Biochemist: The target is human T cell receptor alpha variable 9-2: DSVTQMEGPVTLSEEAFLTINCTYTATGYPSLFWYVQYPGEGLQLLLKATKADDKGSNKGFEATYRKETTSFHLEKGSVQVSDSAVYFCALS

The starting design is an 88-residue minibinder: DEEELLSALSSSEIGLIMIFKKGKVMFRVSFRSNGDGTYTITEIVAENISEDDPIYKKFMKVLSKAPKKMSMKQPLKLFLKLLKVLSQ

This is the structural model for those sequences.
Amino acid sequence: DSVTQMEGPVTLSEEAFLTINCTYTATGYPSLFWYVQYPGEGLQLLLKATKADDKGSNKGFEATYRKETTSFHLEKGSVQVSDSAVYFCALS
Amino acid sequence: DEEELLSALSSSEIGLIMIFKKGKVMFRVSFRSNGDGTYTITEIVAENISEDDPIYKKFMKVLSKAPKKMSMKQPLKLFLKLLKVLSQ
């Protein structure tokens, strides 16, 4: 009997690790943002990164500005029921 | 400031409604920007829940009534309707 840990863009095995993918297309010099809206609350900034290789972090979430893949994937290592929300990836 | 946040949302590429239960994704609704301030639902995934489960059926009923092309505020309205299913 073996224990395996599966990986993917969403919840894995018992040690739930969340990745929400975001890729972008832009000209110029975008800043990258993750916004969140929880039940009963207004829209709020979760985290941001303003230049390549910056890492934003907040509430156990992290995202790294990846210019080589034009991505800003949101990651969290231990999701909670209270993380249920609407998430938006945006640039400006 | 709210105006900058609303402007950023109007330019967003991907949006996602996430519903978690017991540390696992239970339901995910993905949508993407159409470039005109509206969003289109691109994917609906239920994980860790059977299609025979009454909660799944209620989720899909709510989703069947949702506009396929949503304005900026409609993803939150949809999320709140889905969340109410869990509280029943």
């Amino acid at each position: 009997d073996s224990v395996t840990q599966m990986e993917g863009p969403v919840t894995l095995s018992e040690e739930a690790f969340l990745t929400i993918n975001c890729t972008y297309t832009a000209t110029g010099y975008p800043s990258l943002f993750w916004y969140v809206q929880y039940p009963g609350e207004g829209l709020q900034l979760l985290l941001k990164a303003t230049k390549a290789d910056d890492k934003g972090s907040n509430k156990g979430f992290e995202a790294t500005y990846r210019k080589e893949t034009t991505s800003f994937h949101l990651e969290k290592g231990s999701v909670q029921v209270s993380d249920s929300a609407v998430y938006f990836c945006a640039l400006s | 400031d709210e105006e900058e946040l609303l402007s950023a949302l109007s330019s967003s590429e991907i949006g996602l409604i996430m519903i978690f239960k017991k540390g696992k994704v239970m339901f995910r609704v993905s949508f993407r920007s159409n470039g005109d301030g509206t969003y289109t639902i691109t994917e609906i995934v239920a994980e860790n829940i059977s299609e025979d489960d009454p909660i799944y059926k209620k989720f899909m009923k709510v989703l069947s009534k949702a506009p396929k092309k949503m304005s900026m505020k409609q993803p939150l309205k949809l999320f709140l309707k889905l969340l109410k299913v869990l509280s029943q």

Where do they meet?

Structural biologist: The binder's first strand pairs with the target strand running from Ala85 to Cys89. Its first helix covers target Tyr35 and Leu43, its second strand meets Val86 and Phe88, and its third helix lies against Gln37 and Pro39. These structures and all effects on binding are computed, presumably sensible estimates rather than measurements.

Biochemist: Does L16G make the binder bind better?

Structural biologist: Yes, predicted binding rises greatly. Leu16, in the first strand, touches target Ile20 and pairs its backbone with Tyr87, whereas glycine only grazes Tyr87 and Phe88. But the binder shifts, so its Leu9 reaches target Tyr35 and its Ser12 hydrogen-bonds to target Leu91. Binder Ile19 also replaces Met18 as the partner of target Ala85, suggesting that glycine lets the strand slip into a better register. This mutant becomes the template for further mutations.

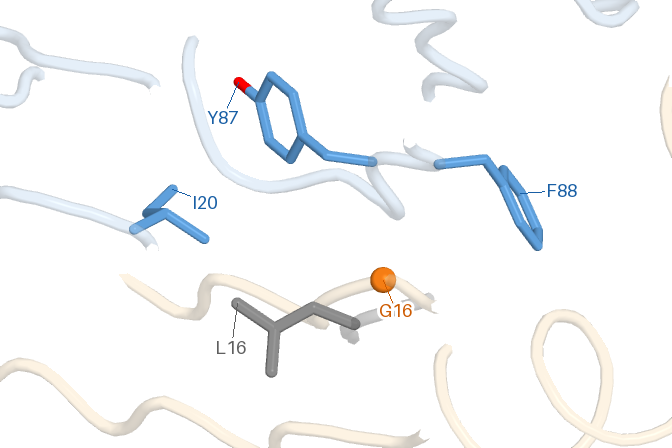
L16G near target Ile20, Tyr87 and Phe88, with the old side chain gray, the new residue orange and the target's residues blue. These views use one predicted model apiece and draw its polar contacts as dashes; only those that persist from model to model count as bonds in the text.

Biochemist: Assuming the A8K, I49V mutant were built, would it beat the template?

Structural biologist: Probably not; they're predicted to be even. Neither original residue has a lasting target contact in the template. Lys8, in the first helix, only brushes target Phe33 and Tyr35, and Val49 stays uninvolved in its loop. Neither is kept.

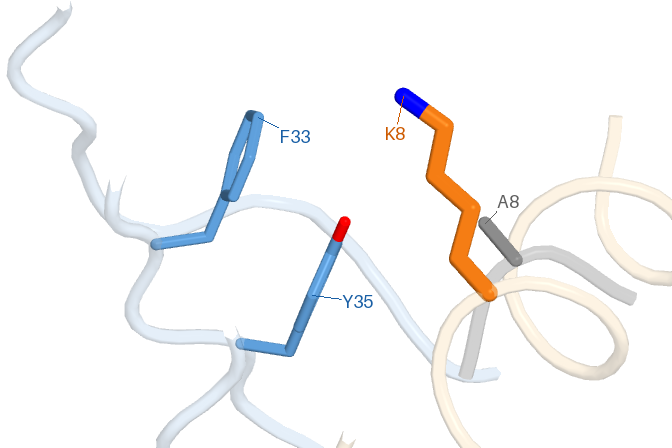
A8K beside target Phe33 and Tyr35.

Biochemist: If K24F and F31R went in, would the complex be more or less stable?

Structural biologist: Far less stable, by prediction, and the binder can't be placed reliably. Its loop residue Lys24 has no regular target partner, but Phe31, in the second strand, rests against target Val86 and Phe88. Putting a charge on that hydrophobic patch is plausibly costly, though the mutations aren't separated.

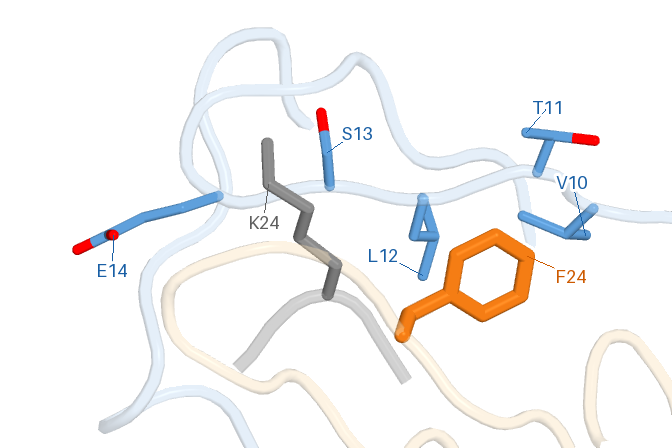
K24F with target residues Val10 through Glu14.

Biochemist: Do I19F and L76M improve binding?

Structural biologist: Yes, modelled binding goes up. In the first strand, Phe19 keeps isoleucine's backbone bond to target Ala85 and contact with Tyr87, and adds Leu18, Val79 and Asp83. In the third helix, Met76 retains target Gln37 and adds Pro39. Binder Met26 loses target Val79. Both new side chains seem to fill space better, so neither gets sole credit, and both join the template.

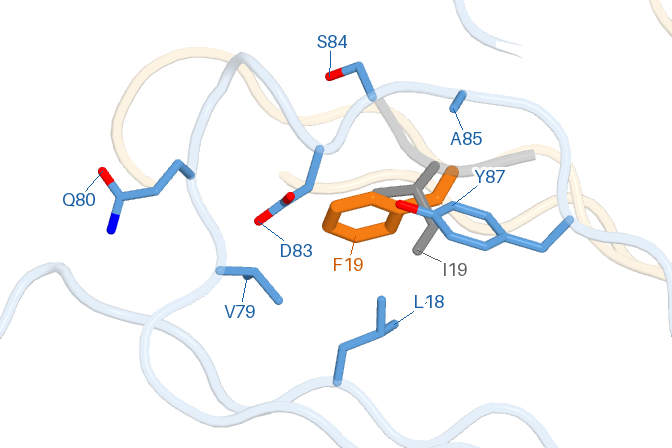
I19F among target Leu18, Val79, Asp83 and Tyr87.

Biochemist: Would a mutant with F20N and M76L beat that template?

Structural biologist: Probably not; it's predicted to fall far short, with no dependable binding arrangement. In the template, binder Phe20 just skims target Ser84, while Met76 meets target Gln37 and Pro39. Earlier designs dock with Leu76, so suspicion falls on Asn20, a polar residue that may support the first strand poorly.

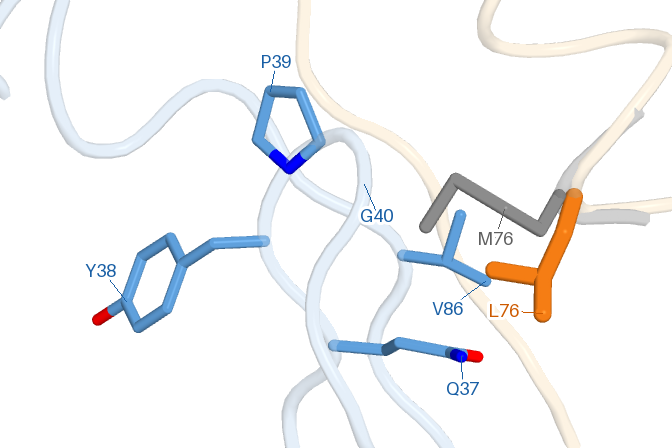
M76L near target Gln37, Pro39 and Val86, with the mutant laid onto the earlier design's pose.

Biochemist: With F19Y and G23M, is the complex more or less stable?

Structural biologist: Much less stable in the prediction. Binder Tyr19 keeps target Val79 and the Ala85 bond but loses Leu18, Asp83 and Tyr87. Met23 loses the loop's faint touch on target Val81. The binder shifts, breaking its Ile14 backbone bond to target Cys89. The added hydroxyl may not suit this largely hydrophobic pocket, but replacing a loop glycine could also strain the binder.

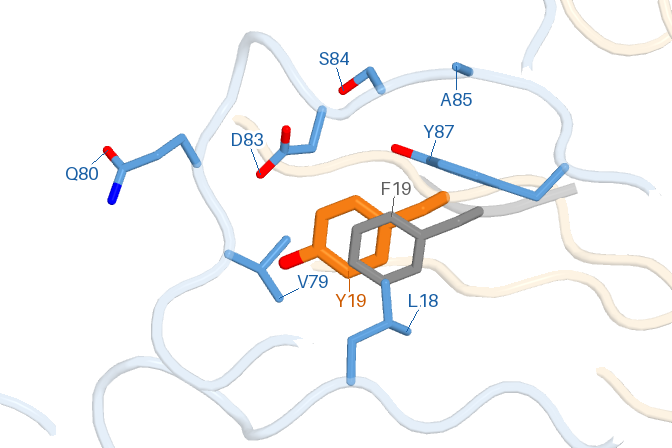
F19Y among target Leu18, Val79, Asp83 and Tyr87.

Biochemist: Does G15I help binding?

Structural biologist: No, it's predicted to bind worse. This first-strand position keeps its backbone bond to target Cys89. However, neighboring binder Ile14 loses its own bond to Cys89 and trades target Cys22 and Tyr24 for Phe88. A branched side chain apparently disturbs the way its neighbor sits, so Gly15 stays.

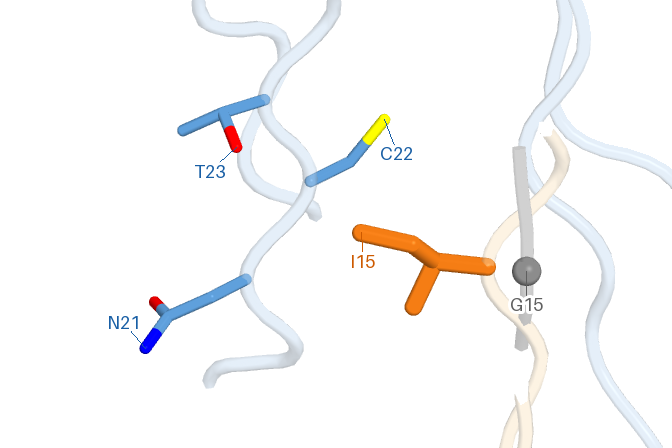
G15I beside target Asn21, Cys22 and Thr23.

Biochemist: If built, would the E13P, I17V mutant outdo the template?

Structural biologist: Most likely, yes; computed binding improves. Pro13, like glutamate, only grazes target Cys89 and Ala90. In the first strand, Val17 keeps target Ile20 and the backbone bond to Tyr87, though it no longer nestles against that residue. Farther off, binder Glu2 gains a hydrogen bond to the backbone of target Leu43, and binder Leu5 reaches target Gln44. Proline may stiffen its loop and help seat the first helix, but either mutation could be responsible. Both are carried forward.

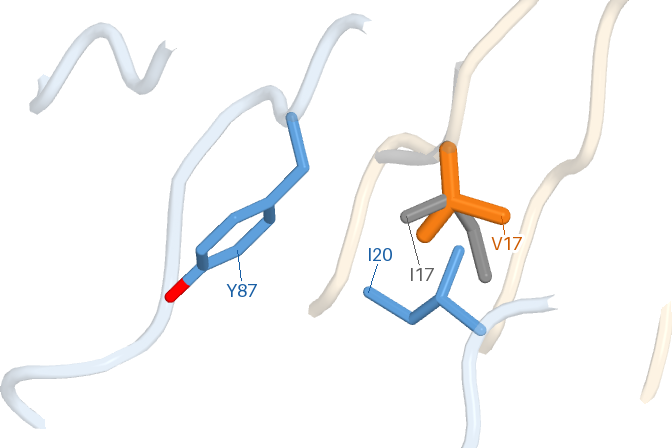
I17V beside target Ile20 and Tyr87.

Biochemist: Would F19L make the complex more or less stable?

Structural biologist: About equally stable, as modelled. Leucine keeps target Leu18, Asp83, Tyr87 and the Ala85 bond. It gives up Val79, which binder Met26 now covers. The pocket seems to accept a hydrophobic side chain without a ring, though the template retains Phe19.

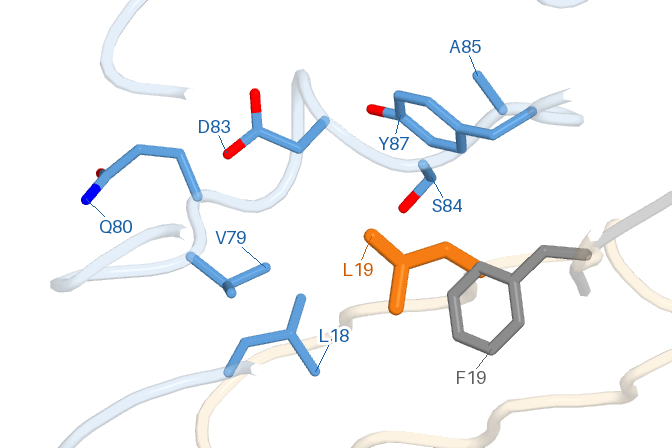
F19L among target Leu18, Val79, Asp83 and Tyr87.

Biochemist: Do E2Y and L5M strengthen binding?

Structural biologist: No, predicted binding stays about the same. In the first helix, Tyr2 remains on target Gly42 and leans against Leu43 instead of hydrogen-bonding to it. Binder Met5 keeps target Tyr35 and Gln44 while swapping Leu43 for Leu45. These look like even trades, and neither is adopted.

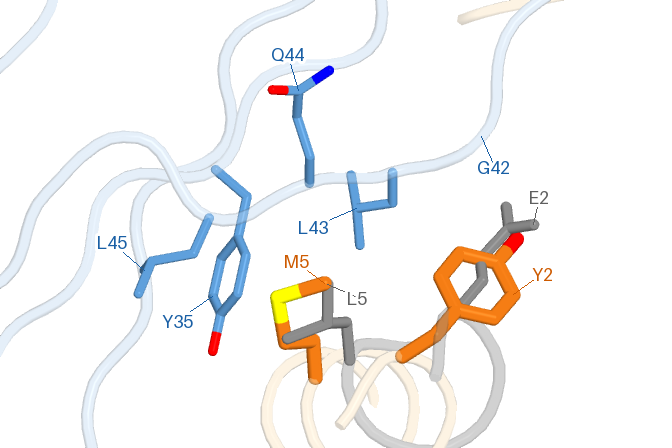
L5M and E2Y with target Tyr35 and Gly42 through Leu45.

Biochemist: Would a mutant carrying F20I and R28T beat the template?

Structural biologist: Probably not; a tie is expected, so the template stands. Binder Ile20 skims target Ser84 as phenylalanine does. In the second strand, the shorter Thr28 nearly loses arginine's contact with target Leu18, which suggests that contact contributes little.

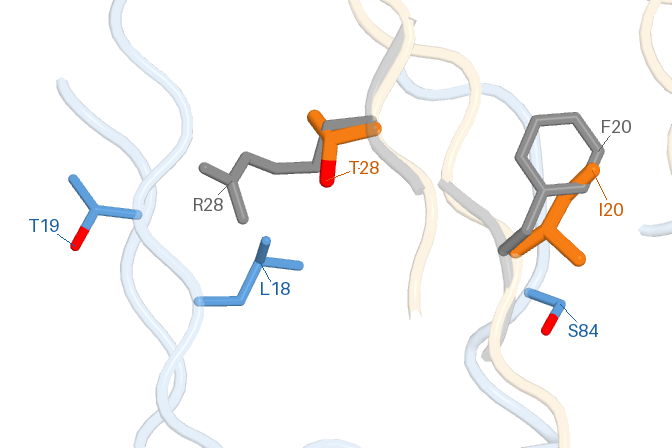
R28T and F20I with target Leu18, Thr19 and Ser84.

Biochemist: If L9F and F79L went in, would stability rise or fall?

Structural biologist: It's predicted to fall. Binder Leu9 fits among target Tyr35, Leu43 and Phe88, but phenylalanine holds none of them, and the first helix also loses target Gly42 and Gln44. In the third helix, Leu79 keeps target Pro39, Ala85 and Val86 but loses Ser84. A bulky Phe9 may lift its helix away, although the smaller Leu79 could share the blame.

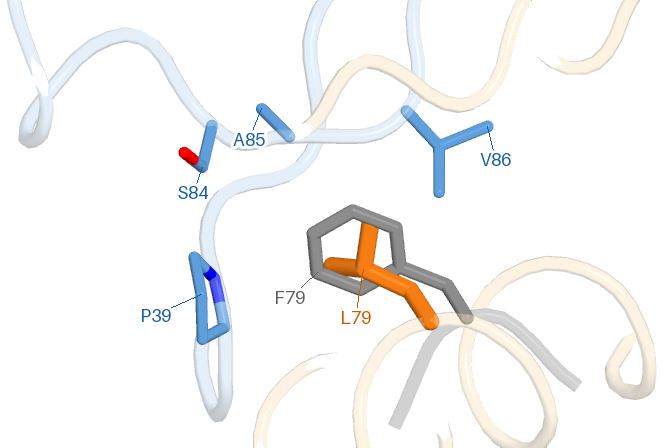
F79L beside target Pro39, Ser84, Ala85 and Val86.

Biochemist: Do E2K and R32H make it bind better?

Structural biologist: No, computed binding is about unchanged. Binder Lys2 lets go of target Gly42 and Leu43, and His32, in the second strand, loses arginine's hydrogen bonds to target Thr23. Binder Leu5 loses its contacts too. The contacts don't explain why this costs so little. Neither mutation is kept.

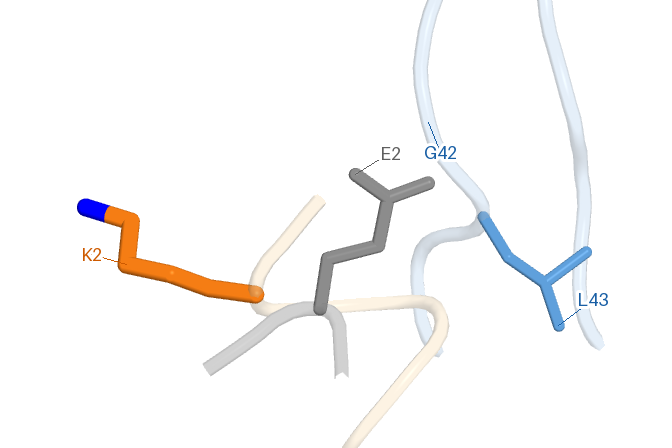
E2K near target Gly42 and Leu43.

Biochemist: Assuming F31M were built, would it surpass the template?

Structural biologist: Probably not; they come out level in the prediction. Methionine only brushes target Val86 and Phe88, where the ring sits snugly, and binder Pro75 loses Phe88 as well. A looser hydrophobic cover may suffice here, but Phe31 remains.

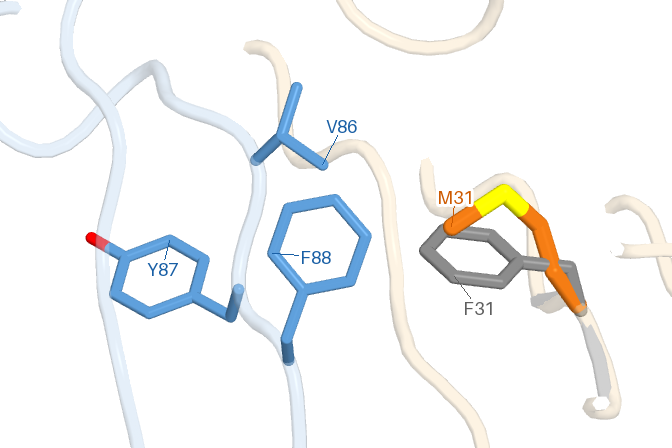
F31M beside target Val86, Tyr87 and Phe88.

Biochemist: Would V17E with P75V leave the complex more or less stable?

Structural biologist: About equally stable, by prediction. Binder Glu17 preserves the contact with target Ile20 and the bond to Tyr87, which needs only backbone atoms. In the third helix, Val75 leaves target Phe88 and grazes Val86. Binder Met76 loses target Pro39, but binder Met72 takes over Phe88, perhaps compensating. The template is unchanged.

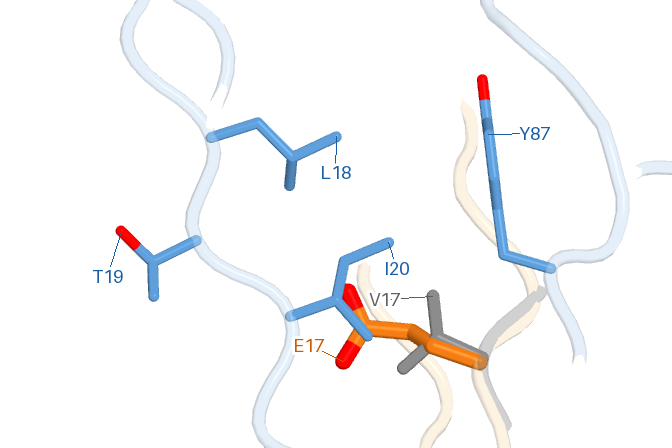
V17E near target Leu18, Thr19, Ile20 and Tyr87.

Biochemist: Does E2Q improve binding?

Structural biologist: No, expected binding is much the same, and Glu2 stays. Glutamine also touches target Gly42 and bonds to the backbone of Leu43, though binder Leu5 and Leu6 lose some contacts. The negative charge seems dispensable, consistent with the tyrosine and lysine mutants.

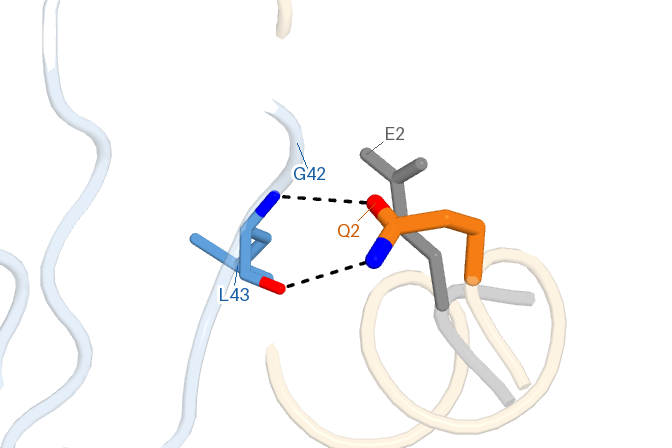
E2Q near target Gly42 and Leu43.

Biochemist: Would the F19H, M76F mutant beat the template?

Structural biologist: Probably not; it's predicted to fall far short, and it docks differently. Binder His19 leaves its pocket and the Ala85 pairing for target Glu15 and Phe17. Binder Phe76 abandons target Gln37, Pro39 and Val86 for the vacated area around Leu18, Val79 and Tyr87. Polar histidine may anchor poorly while the new phenylalanine competes for its place, but their effects can't be separated.

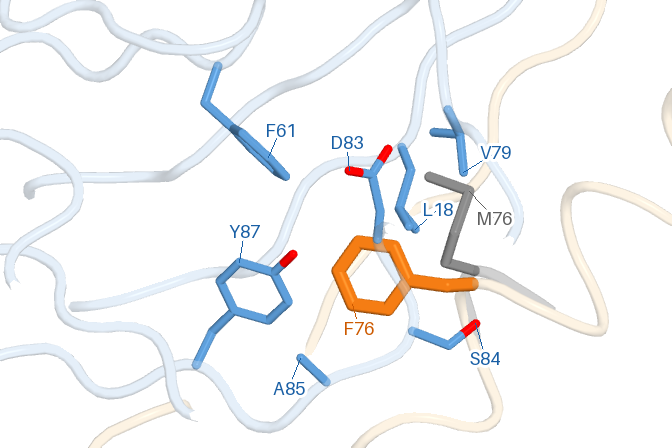
M76F near target Leu18, Phe61, Val79 and Tyr87, with the old binder laid onto the new pose.

Biochemist: If M18D and P75W went in, would the complex be more or less stable?

Structural biologist: Far less stable, as computed, with no trustworthy placement. In the template, first-strand Met18 covers target Val86, and binder Pro75 meets target Phe88. Aspartate would bring charge to a hydrophobic surface, and tryptophan might crowd it; either could be responsible.

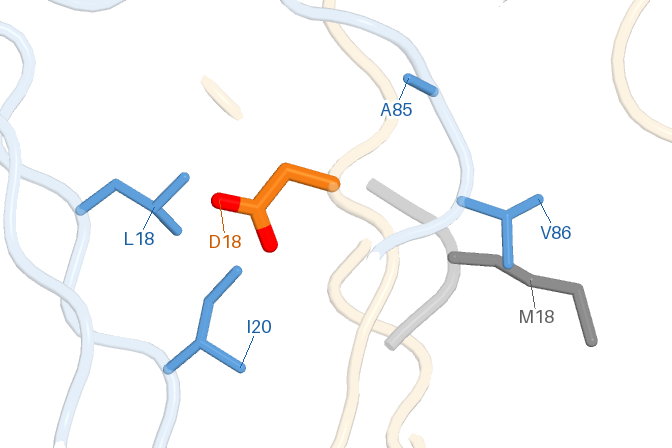
M18D near target Leu18, Ile20, Ala85 and Val86, with the mutant laid onto the earlier design's pose.

Biochemist: Do V17W and F79Y make the binder bind better?

Structural biologist: No, it's predicted to bind worse. Binder Trp17 keeps valine's interactions and adds side-chain contact with target Leu18, Trp34, Leu74 and Tyr87. Binder Tyr79 loses target Ser84 but hydrogen-bonds to the backbone of Ala85. The added contacts don't account for the decline; crowding or the cost of burying a hydroxyl might.

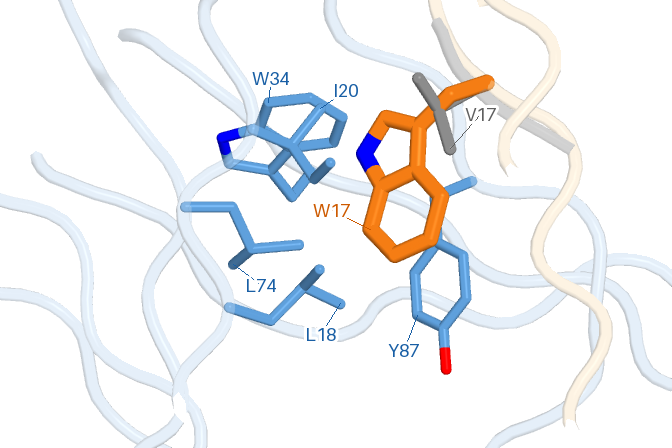
V17W among target Leu18, Ile20, Trp34, Leu74 and Tyr87.

Biochemist: Which design comes out best overall?

Structural biologist: The template with E13P, L16G, I17V, I19F and L76M, predicted to bind far better than the start: DEEELLSALSSSPIGGVMFFKKGKVMFRVSFRSNGDGTYTITEIVAENISEDDPIYKKFMKVLSKAPKKMSMKQPMKLFLKLLKVLSQ

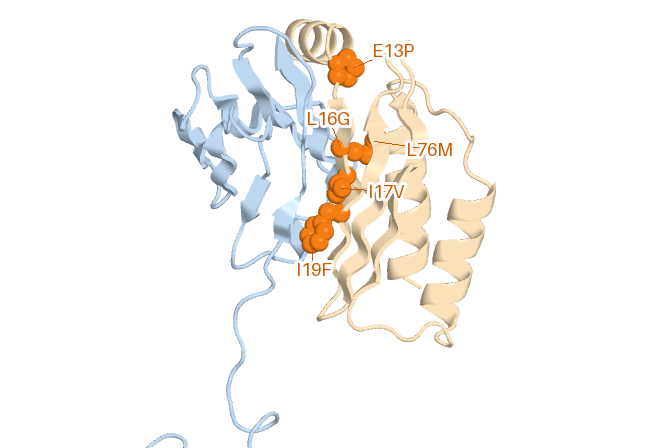
The whole final complex, with the target pale blue, the binder pale orange and the side chains that differ from the start as orange spheres.

Biochemist: So what does this target want from a binder?

Structural biologist: The predictions favor a strand whose backbone pairs with target Ala85, Tyr87 and Cys89. In that binder strand, they prefer glycine at 15 and 16, with Ile14 reaching target Cys22 and Tyr24. Position 17 suits a modest side chain such as valine, and 19 suits phenylalanine or leucine against target Leu18 and Tyr87.

Around the strand, they favor hydrophobic cover: binder Leu9 on target Tyr35, Leu43 and Phe88, binder Met18 and Phe31 over target Val86, and binder Met76 and Phe79 around target Pro39. Binder positions 2, 28 and 32 look forgiving.

The warnings are less certain, since they come from paired mutations. The predictions argue against charge at binder positions 18 and 31, polar groups at 19 and 20, and large rings at 9, 17 and 75. Extra contacts alone don't ensure better predicted binding; side chains that let the strand settle appear to matter more.